The target was a polyubiquitin-like protein.

Target sequence: MILQVKFMTGDIVPLEINPSIQVSALKTLIYEKTKVPVYQQRLVIQNGNTQELKDNKRLSDYCVSPSNTVMLIVKNEERMQIFLQNDKGKLSTYDVRPSQSVEEFKAQVQRQERVPVNQQRLMYEGKQLEDGRLLADYNIQPESTIFLLLRLRGGSL

Starting minibinder: SDFFSSLSEEEKDKYFDLYQRFFLERQKKFRKKFKNLDSKERRKKYKEYIQETFKEFISYVKEEEQ

The predicted pose of the binder on its target:
């Protein structure tokens, strides 16, 4: 189907999608097309009543016909707490912003774990966090766990 | 010294991949067991639980190396 994604400005972005798509996957497609980060997306339909689309539901669980329109509300950023598990198994808590750069997060880790940035290898859901990216680019959720592995060159002694 | 710090980069990748699977299973069990706790108490118990999960994994891996 062709879903009409309508911004609060009135702008419309069409998406070709399967009606059985999970809302979480729909938000990823919207990010790819519009560059609005997933964590800032609130999707709403208005069919007499206003309903927010929940991430764990399918688009087909909602009645979007006949307009096939979903409103995109871009939320303000909120801070979140996440965990870091170091290579000794210790878990520490970090307050972060989703728009925070990976470089900025590595600096927090250096201050708290006393591990130089150049020795840090940060892993989340099978991906390494790369400089030049934001935490939001990895879809990190509140209370997620990031893993700290040490690079051999800096951690062998 | 620590188990991961003694590993080559290739070995770190291997054992980290295994740990990820072990971690995810234990995190799922934690969430089911403690879903009704308030968030402050849940975070405290989570830290203890996941740190113990790591110790269990290391013991498992060391046994397999023997």
């Amino acid at each position: 189907m062709i879903l009409q994604v309508k911004f609060m400005t009135g702008d419309i972005v069409p998406l070709e999608i399967n009606p059985s798509i999970q809302v979480s996957a729909l938000k990823t497609l919207i990010y790819e097309k519009t560059k609005v980060p997933v964590y800032q997306q609130r999707l709403v339909i208005q069919n007499g009543n206003t309903q927010e689309l929940k991430d764990n539901k399918r688009l087909s669980d909602y009645c979007v016909s006949p307009s096939n329109t979903v409103m995109l509300i871009v939320k303000n950023e909120e801070r979140m707490q996440i965990f870091l598990q170091n290579d000794k198994g210790k878990l520490s808590t970090y307050d972060v912003r989703p728009s925070q750069s990976v470089e900025e997060f590595k600096a927090q880790v250096q201050r708290q774990e006393r591990v130089p940035v150049n020795q840090q290898r940060l892993m989340y859901e099978g991906k390494q966090l790369e400089d030049g990216r934001l935490l939001a680019d990895y879809n990190i959720q509140p209370e997620s766990t990031i893993f700290l592995l040490l690079r051999l060159r800096g951690g062998s002694l | 010294s620590d188990f991961f710090s003694s590993l080559s980069e290739e070995e770190k990748d291997k054992y980290f991949d295994l740990y990820q699977r072990f971690f995810l299973e234990r995190q799922k069990k934690f969430r089911k067991k403690f879903k009704n706790l308030d968030s402050k108490e849940r975070r405290k118990k989570y830290k203890e639980y996941i740190q113990e999960t790591f110790k269990e994994f290391i013991s498992y891996v060391k046994e397999e190396e023997q």

All structures and effects on binding described here came from computation, not from experiment.

## Step 1: Positions 23, 42 and 43

The binder swaps Phe23→His, Arg42→Asn and Arg43→Pro sent computed binding far below that of the starting design, the first incumbent. Phe23, on helix 1, had rested against target Thr145 and Phe147, while both arginines, on helix 2, had formed salt bridges with target Glu143. The variant could not be placed reliably. Lost charge pairing and a helix-straining proline were both plausible causes.

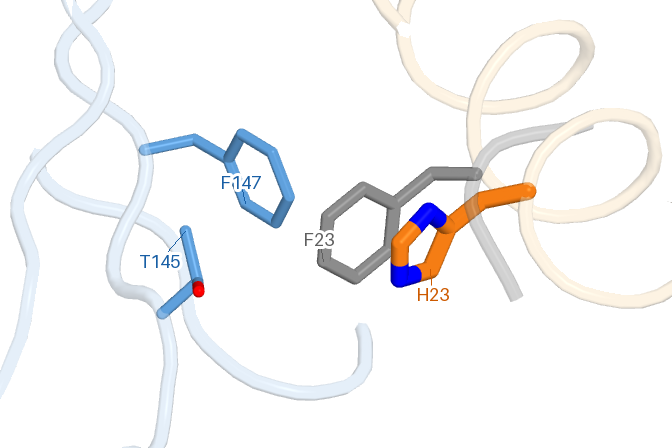
Phe23→His is laid onto the earlier pose near target Thr145 and Phe147, with the old side chain gray, the new one orange and target residues blue. These views use one predicted model apiece and draw its polar contacts as dashes; the description keeps to bonds found in a majority of the models.

## Step 2: Positions 13 and 20

Asp13→Leu and Gln20→Ser, both on helix 1, had a strongly negative predicted effect. Leucine still touched target Arg121 but could not keep aspartate's salt bridge to it, and the shorter serine lost glutamine's contact with target Phe147. Either loss could have contributed.

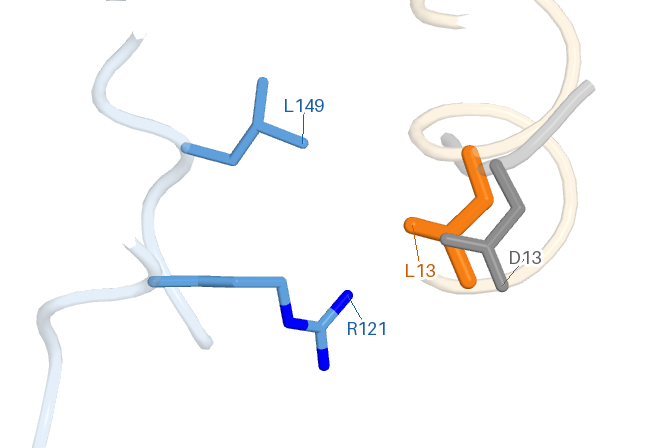
Asp13→Leu is shown beside target Arg121 and Leu149.

## Step 3: Positions 13 and 39

When Asp13→Leu was paired with Ser39→Lys, computed binding went down. The salt bridge to target Arg121 again became simple packing, and Lys39 on helix 2 only grazed target Glu143, where serine had made no lasting contact. The new lysine apparently offered little compensation.

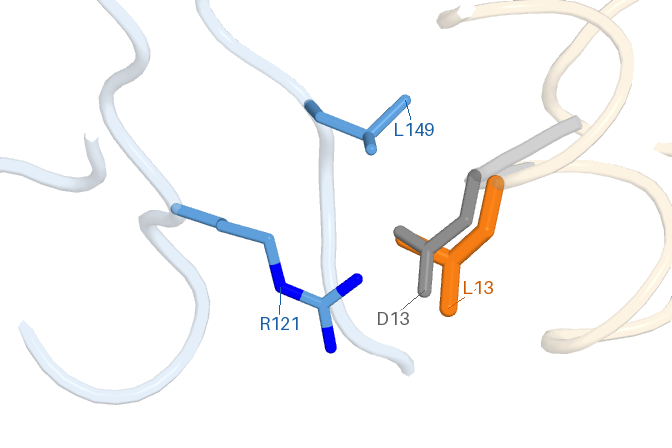
Target Arg121 and Leu149 are drawn around Asp13→Leu.

## Step 4: Positions 16 and 43

Computed binding fell sharply with Phe16→Lys and Arg43→Gln. Phe16 had covered target Met123, Phe147 and Leu149, a nonpolar patch likely to suit a charge poorly. Glutamine, being neutral, could not reproduce Arg43's salt bridge to target Glu143. No dependable pose emerged to test either explanation.

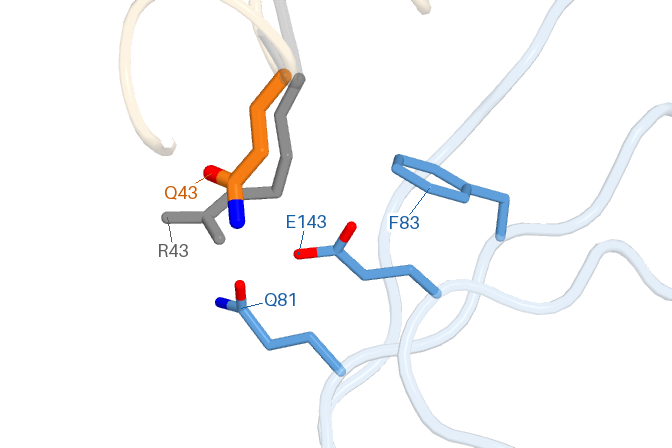
Arg43→Gln is overlaid on the earlier pose with target Gln81, Phe83 and Glu143.

## Step 5: Positions 9 and 16

The predicted effect of Glu9→Trp with Phe16→Leu was negative. On helix 1, Leu16 kept phenylalanine's partners, and Trp9 spread over target Arg121, Leu149, Leu150 and Arg151. Gone were Glu9's salt bridge to target Arg121 and its hydrogen bond to the backbone of target Leu152. Broader packing may not have repaid those polar losses, although the smaller residue at 16 could also have mattered.

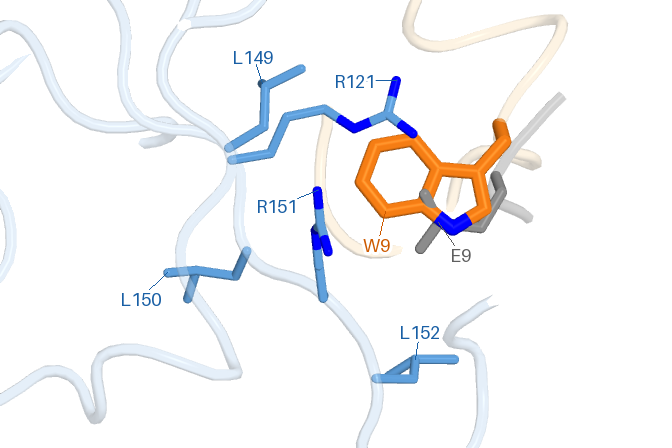
Glu9→Trp appears with target Arg121 and Leu149 through Leu152.

## Step 6: Positions 16, 46 and 47

With Phe16→Gly, Tyr46→Leu and Lys47→Met, computed binding went up, and all three swaps passed into a new incumbent. On helix 2, Leu46 lay against target Phe83 and Glu143, and Met47 against target Phe83 and Leu91. Their predecessors' hydrogen bonds to target Thr145 and Thr93 disappeared. Gly16 scarcely reached target Met123, but binder Phe4, in the opening loop, settled onto target Asp87, Phe147 and Leu149.

Nonpolar side chains may have suited the surface around target Phe83, and Phe4 may have taken over part of Phe16's role. The gain came despite lost contacts at binder Phe23 and Gln51, and could not be assigned to any one swap.

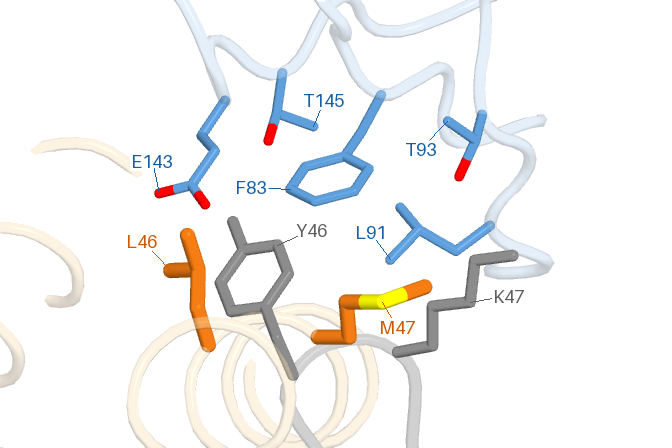
Lys47→Met and Tyr46→Leu are shown with target Phe83, Leu91, Thr93, Glu143 and Thr145.

## Step 7: Positions 2, 23 and 54

Against the new incumbent, Asp2→Lys, Phe23→Gln and Phe54→Leu had a large negative predicted effect. Asp2 had paired with target Lys88, so lysine there risked repulsion. Phe23 had touched target Thr145, and Phe54 on helix 2 had nestled among target Gln85, Asp87, Lys88, Gly89 and Phe147. Removing both rings probably cost packing, though the variant's position was uncertain.

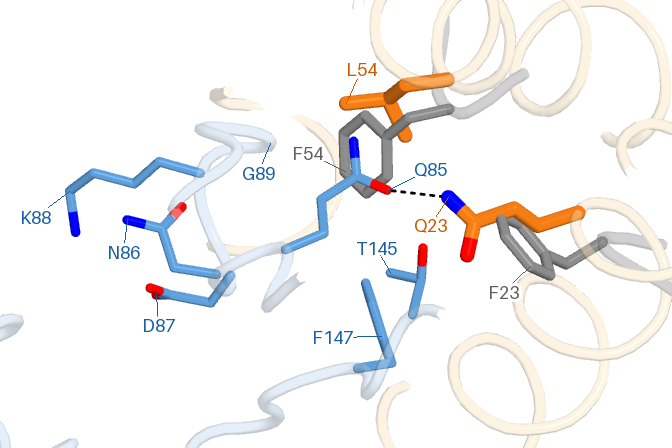
Phe54→Leu and Phe23→Gln appear near target Gln85 through Gly89, Thr145 and Phe147.

## Step 8: Positions 4, 9 and 13

Phe4→Pro, Glu9→Arg and Asp13→Glu drove computed binding steeply down and left no trustworthy pose. Proline removed the ring lying on target Phe147 and Leu149. Arginine put a positive charge where Glu9 had touched target Arg151, and glutamate lengthened the acid paired with target Arg121. Any of these might have disturbed this end of the interface.

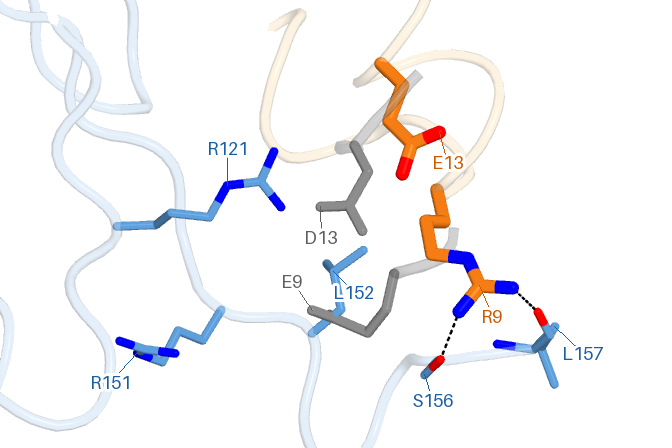
Glu9→Arg and Asp13→Glu are drawn with target residues including Arg121, Arg151 and Leu152.

## Step 9: Positions 12 and 42

For Lys12→Phe with Arg42→Ile, the predicted effect was strongly negative. Lys12 on helix 1 had lain along target Leu149 and hydrogen-bonded to the backbone of target Leu150, while Arg42 had paired with target Glu143. The complex was not modelled with confidence, but neither nonpolar side chain could have supplied those polar interactions.

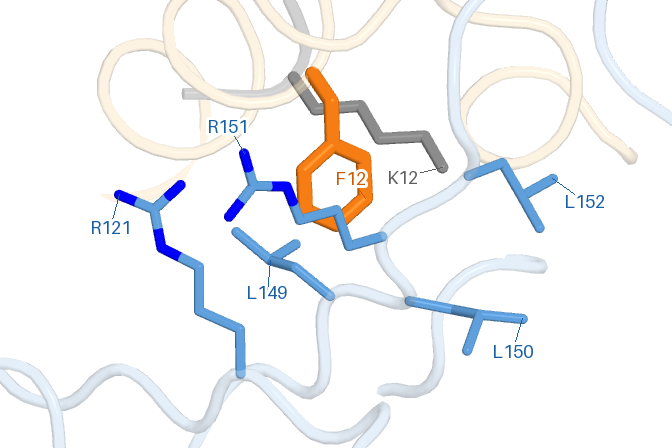
Lys12→Phe is shown near target Arg121 and Leu149 through Leu152.

## Step 10: Positions 2 and 9

Asp2→Asn and Glu9→Asp brought computed binding far down. The first removed the charge that had paired with target Lys88. The second shortened a residue that had reached target Arg151 and the backbone of target Leu152. Charge and reach may both have mattered, but without a reliable pose the contacts did not explain so large a loss from such conservative swaps.

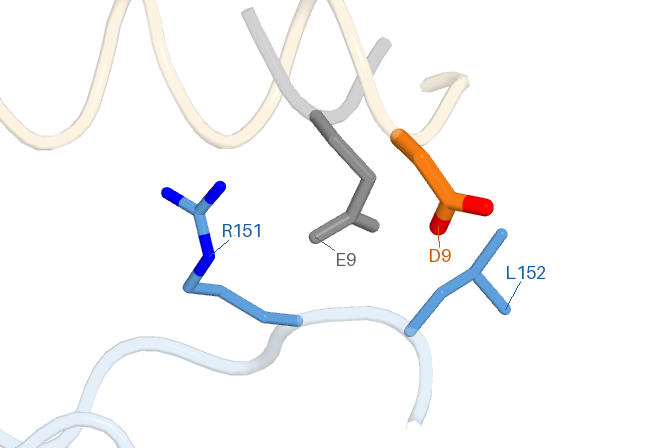
Glu9→Asp appears beside target Arg151 and Leu152.

## Step 11: Positions 19 and 54

The aromatic swaps Tyr19→His and Phe54→Trp produced a large negative predicted effect. His19 on helix 1 kept tyrosine's hydrogen bond to target Gln85 and its contact with target Phe147, but no longer packed against that glutamine. Trp54 kept phenylalanine's neighbours, while the backbone of binder Ile50 lost its hydrogen bond to target Gln85. The new rings may have fitted less well, though these modest changes hardly accounted for the size of the drop.

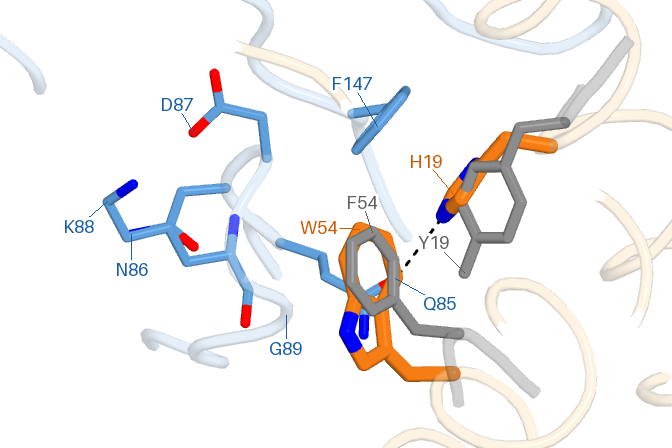
Phe54→Trp and Tyr19→His are shown with target Gln85 through Gly89 and Phe147.

## Step 12: Positions 12, 19 and 54

Computed binding dropped steeply after Lys12→Arg, Tyr19→Asn and Phe54→Met, and the binder found no convincing placement. Arginine preserved the charge near target Leu150, whereas the other swaps removed rings that had both pressed on target Gln85 and Phe147. Loss of that aromatic packing seemed the likelier cause.

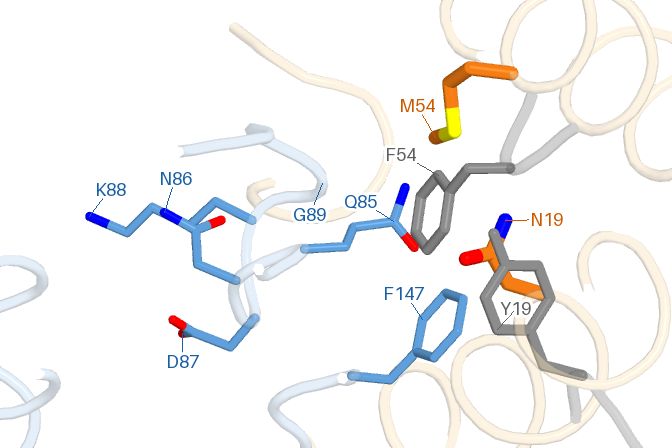
Target Gln85 through Gly89 and Phe147 accompany Phe54→Met and Tyr19→Asn.

## Step 13: Positions 19, 20 and 50

Together, Tyr19→Ile, Gln20→Arg and Ile50→Tyr had a severely negative predicted effect. Tyr19 had hydrogen-bonded to target Gln85, and Gln20 to the backbone of target Glu125 and Gly126. Ile50 on helix 2 had sat against target Phe83, Leu91 and Thr145. Lost hydrogen bonds and crowding by larger side chains were both possible, but the pose was too uncertain to tell.

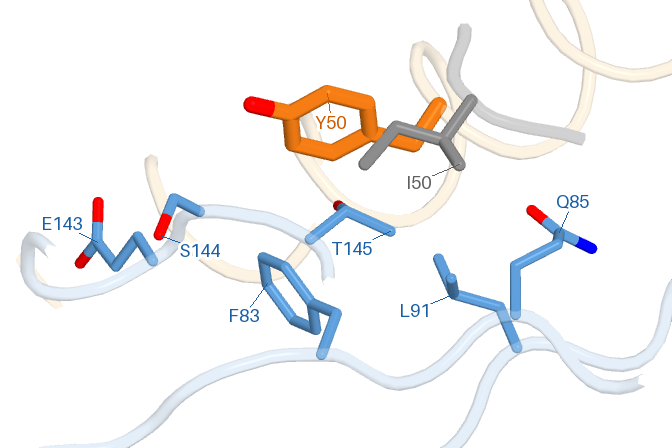
Ile50→Tyr is drawn among target Phe83, Gln85, Leu91 and Glu143 through Thr145.

## Step 14: Positions 12 and 13

Lys12→Arg and Asp13→Leu had a positive predicted effect, and the variant became the incumbent. Arg12 kept lysine's contacts with target Leu149 and the Leu150 backbone, and also reached target Leu152. Leu13 lay against target Arg121, whose salt bridge passed from binder Asp13 to binder Glu9 as the latter left target Arg151.

Leu13 had been part of the losses in steps 2 and 3, when Glu9 was already paired with target Arg121. Here the lost bridge was replaced, which, along with arginine's added packing, may explain the difference.

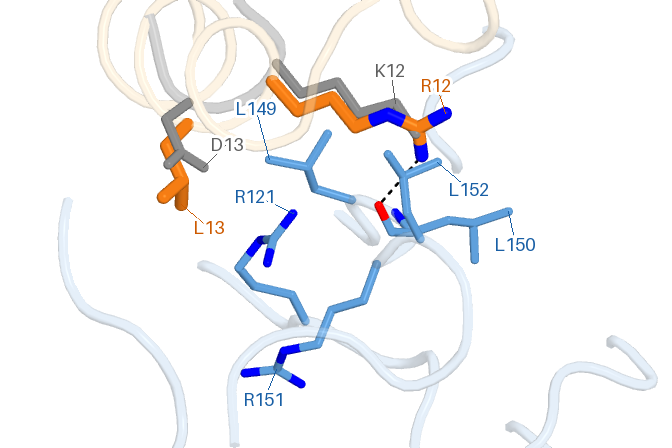
Lys12→Arg and Asp13→Leu appear with target Arg121 and Leu149 through Leu152.

## Step 15: Positions 13, 43 and 54

Leu13→Glu, Arg43→Lys and Phe54→His took computed binding far down. The binder shifted, and Glu13 only brushed target Arg121. Lys43 hydrogen-bonded to target Thr93 but lacked arginine's links to target Gln81 and Glu143, and His54 retained only target Lys88 and Gly89. Binder Phe4 also left target Phe147 and Leu149, suggesting that the disruption extended across the interface.

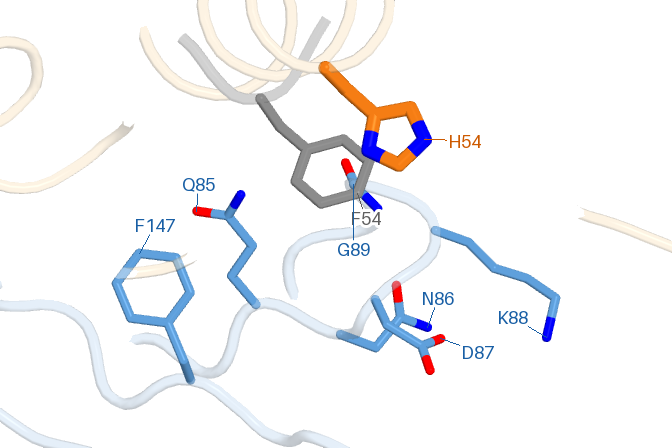
Phe54→His is shown beside target Gln85 through Gly89 and Phe147.

## Step 16: Positions 17, 20 and 43

The predicted effect was negative for Asp17→Leu, Gln20→Ser and Arg43→Thr. Leu17 on helix 1 gained packing against target Met123, Gly126 and Lys127. Ser20 kept a hydrogen bond to the target backbone at Gly126 but not at Glu125, and Thr43 touched target Phe83 without reaching Gln81 or Glu143. The polar losses probably outweighed the added packing.

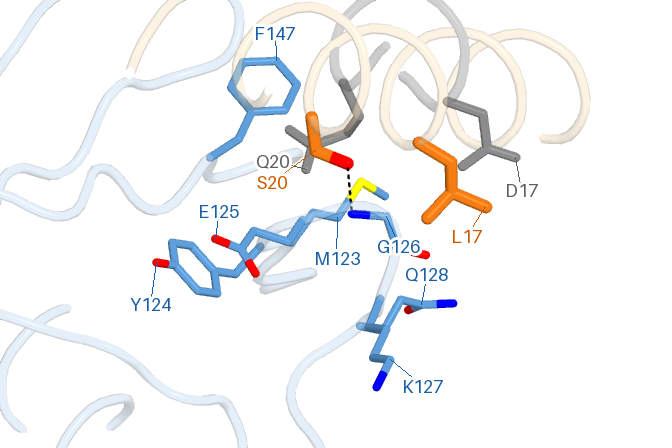
Gln20→Ser and Asp17→Leu are drawn with target Met123 through Gln128 and Phe147.

## Step 17: Positions 17, 24 and 51

With Asp17→Tyr, Leu24→Ala and Gln51→Lys, computed binding held about level, and the incumbent stayed. Asp17 and Gln51 had only skimmed the target. Tyr17 now met target Met123 and Gly126 and hydrogen-bonded to target Gln128, and Lys51 leaned on target Leu91, while Ala24 lost leucine's contact with target Glu125. These changes either cancelled or mattered little.

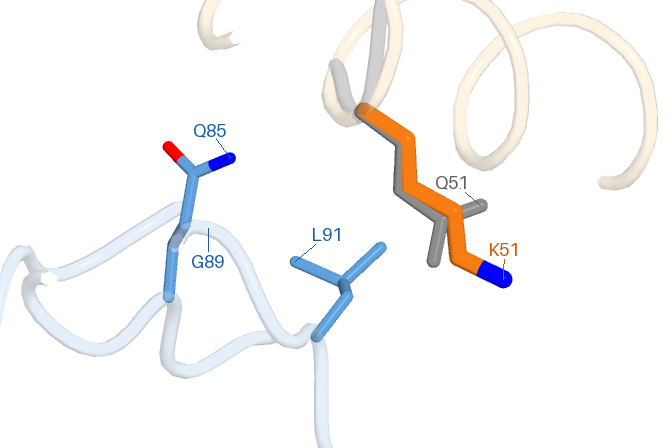
Gln51→Lys appears near target Gln85, Gly89 and Leu91.

## Step 18: Positions 9 and 47

Glu9→Val with Met47→Tyr gave a strongly negative predicted effect. Valine touched target Leu152 but lost the hydrogen bond to its backbone and the salt bridge to target Arg121. Tyr47 kept methionine's partners, target Phe83 and Leu91. As in step 5, losing Glu9's polar contacts was a plausible cause, though tyrosine's bulk or binder Gln20's departure from target Gly126 could have contributed.

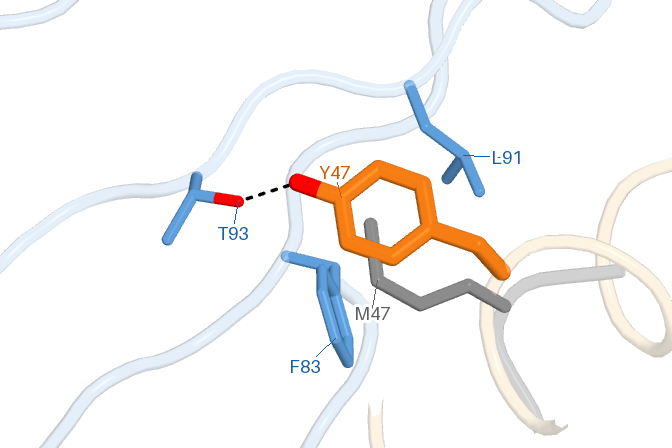
Met47→Tyr is shown with target Phe83, Leu91 and Thr93.

## Step 19: Positions 17 and 51

The predicted effect of Asp17→Leu and Gln51→Asn was roughly neutral, and neither was kept. Leu17 rested on target Met123 and Gly126, while Asn51, like glutamine, made only glancing contact. Binder Ile50 lost its backbone hydrogen bond to target Gln85 with no evident net cost. The tolerance of Leu17 suggested that the loss in step 16 had come from position 20 or 43.

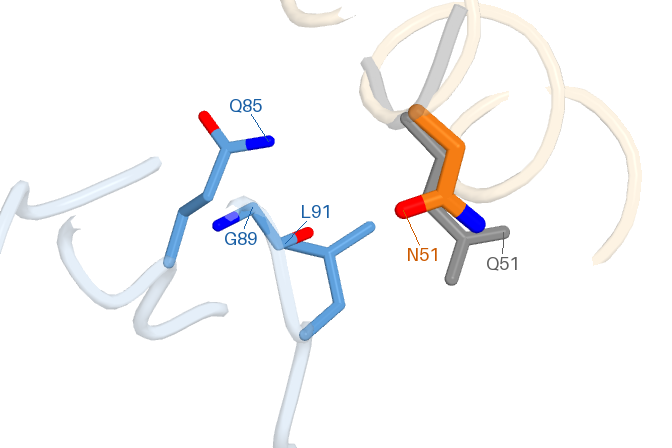
Target Gln85, Gly89 and Leu91 are drawn around Gln51→Asn.

## The resulting design

The best design was the incumbent from step 14, carrying Lys12→Arg, Asp13→Leu, Phe16→Gly, Tyr46→Leu and Lys47→Met. Its computed binding stood far above that of the start, and its interface was modelled with confidence.

Final sequence: SDFFSSLSEEERLKYGDLYQRFFLERQKKFRKKFKNLDSKERRKKLMEYIQETFKEFISYVKEEEQ

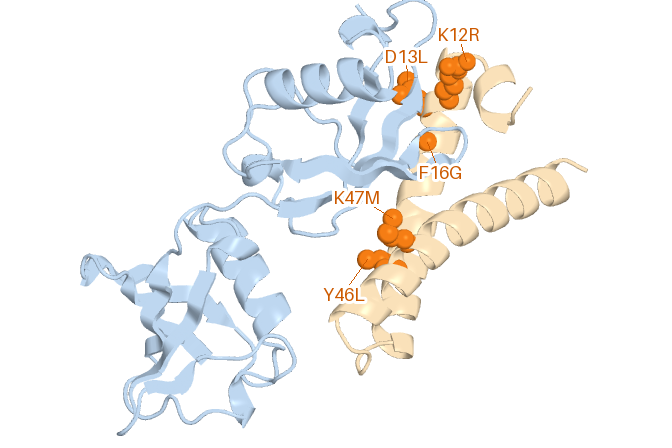
The whole final complex is shown with the target pale blue, the binder pale orange and the side chains that differ from the start as orange spheres.

Because swaps always came in groups, the preferences of single positions remained inferences. Over the target's strands, the predictions favored nonpolar cover: binder Leu46, Met47 and Ile50 around target Phe83 and Leu91, and the rings of binder Phe4, Tyr19, Phe23 and Phe54 across target Gln85, Thr145, Phe147 and Leu149. Glycine served at binder position 16 when Phe4 covered part of the neighbouring patch.

Around that core, they favored long polar side chains. Binder Glu9 paired with target Arg121, with binder Leu13 packed alongside, and binder Arg42 and Arg43 paired with target Glu143. Binder Arg12 and Gln20 hydrogen-bonded to the target backbone, and binder Asp2 stayed beside target Lys88.

The predictions argued against replacing binder Glu9, Tyr19, Arg43 or Phe54, since every variant that did so fared worse, even with a similar side chain. They also gave no net reward to variants that added contacts at binder positions 17 and 51, favoring instead an intact aromatic core bordered by well-matched charges.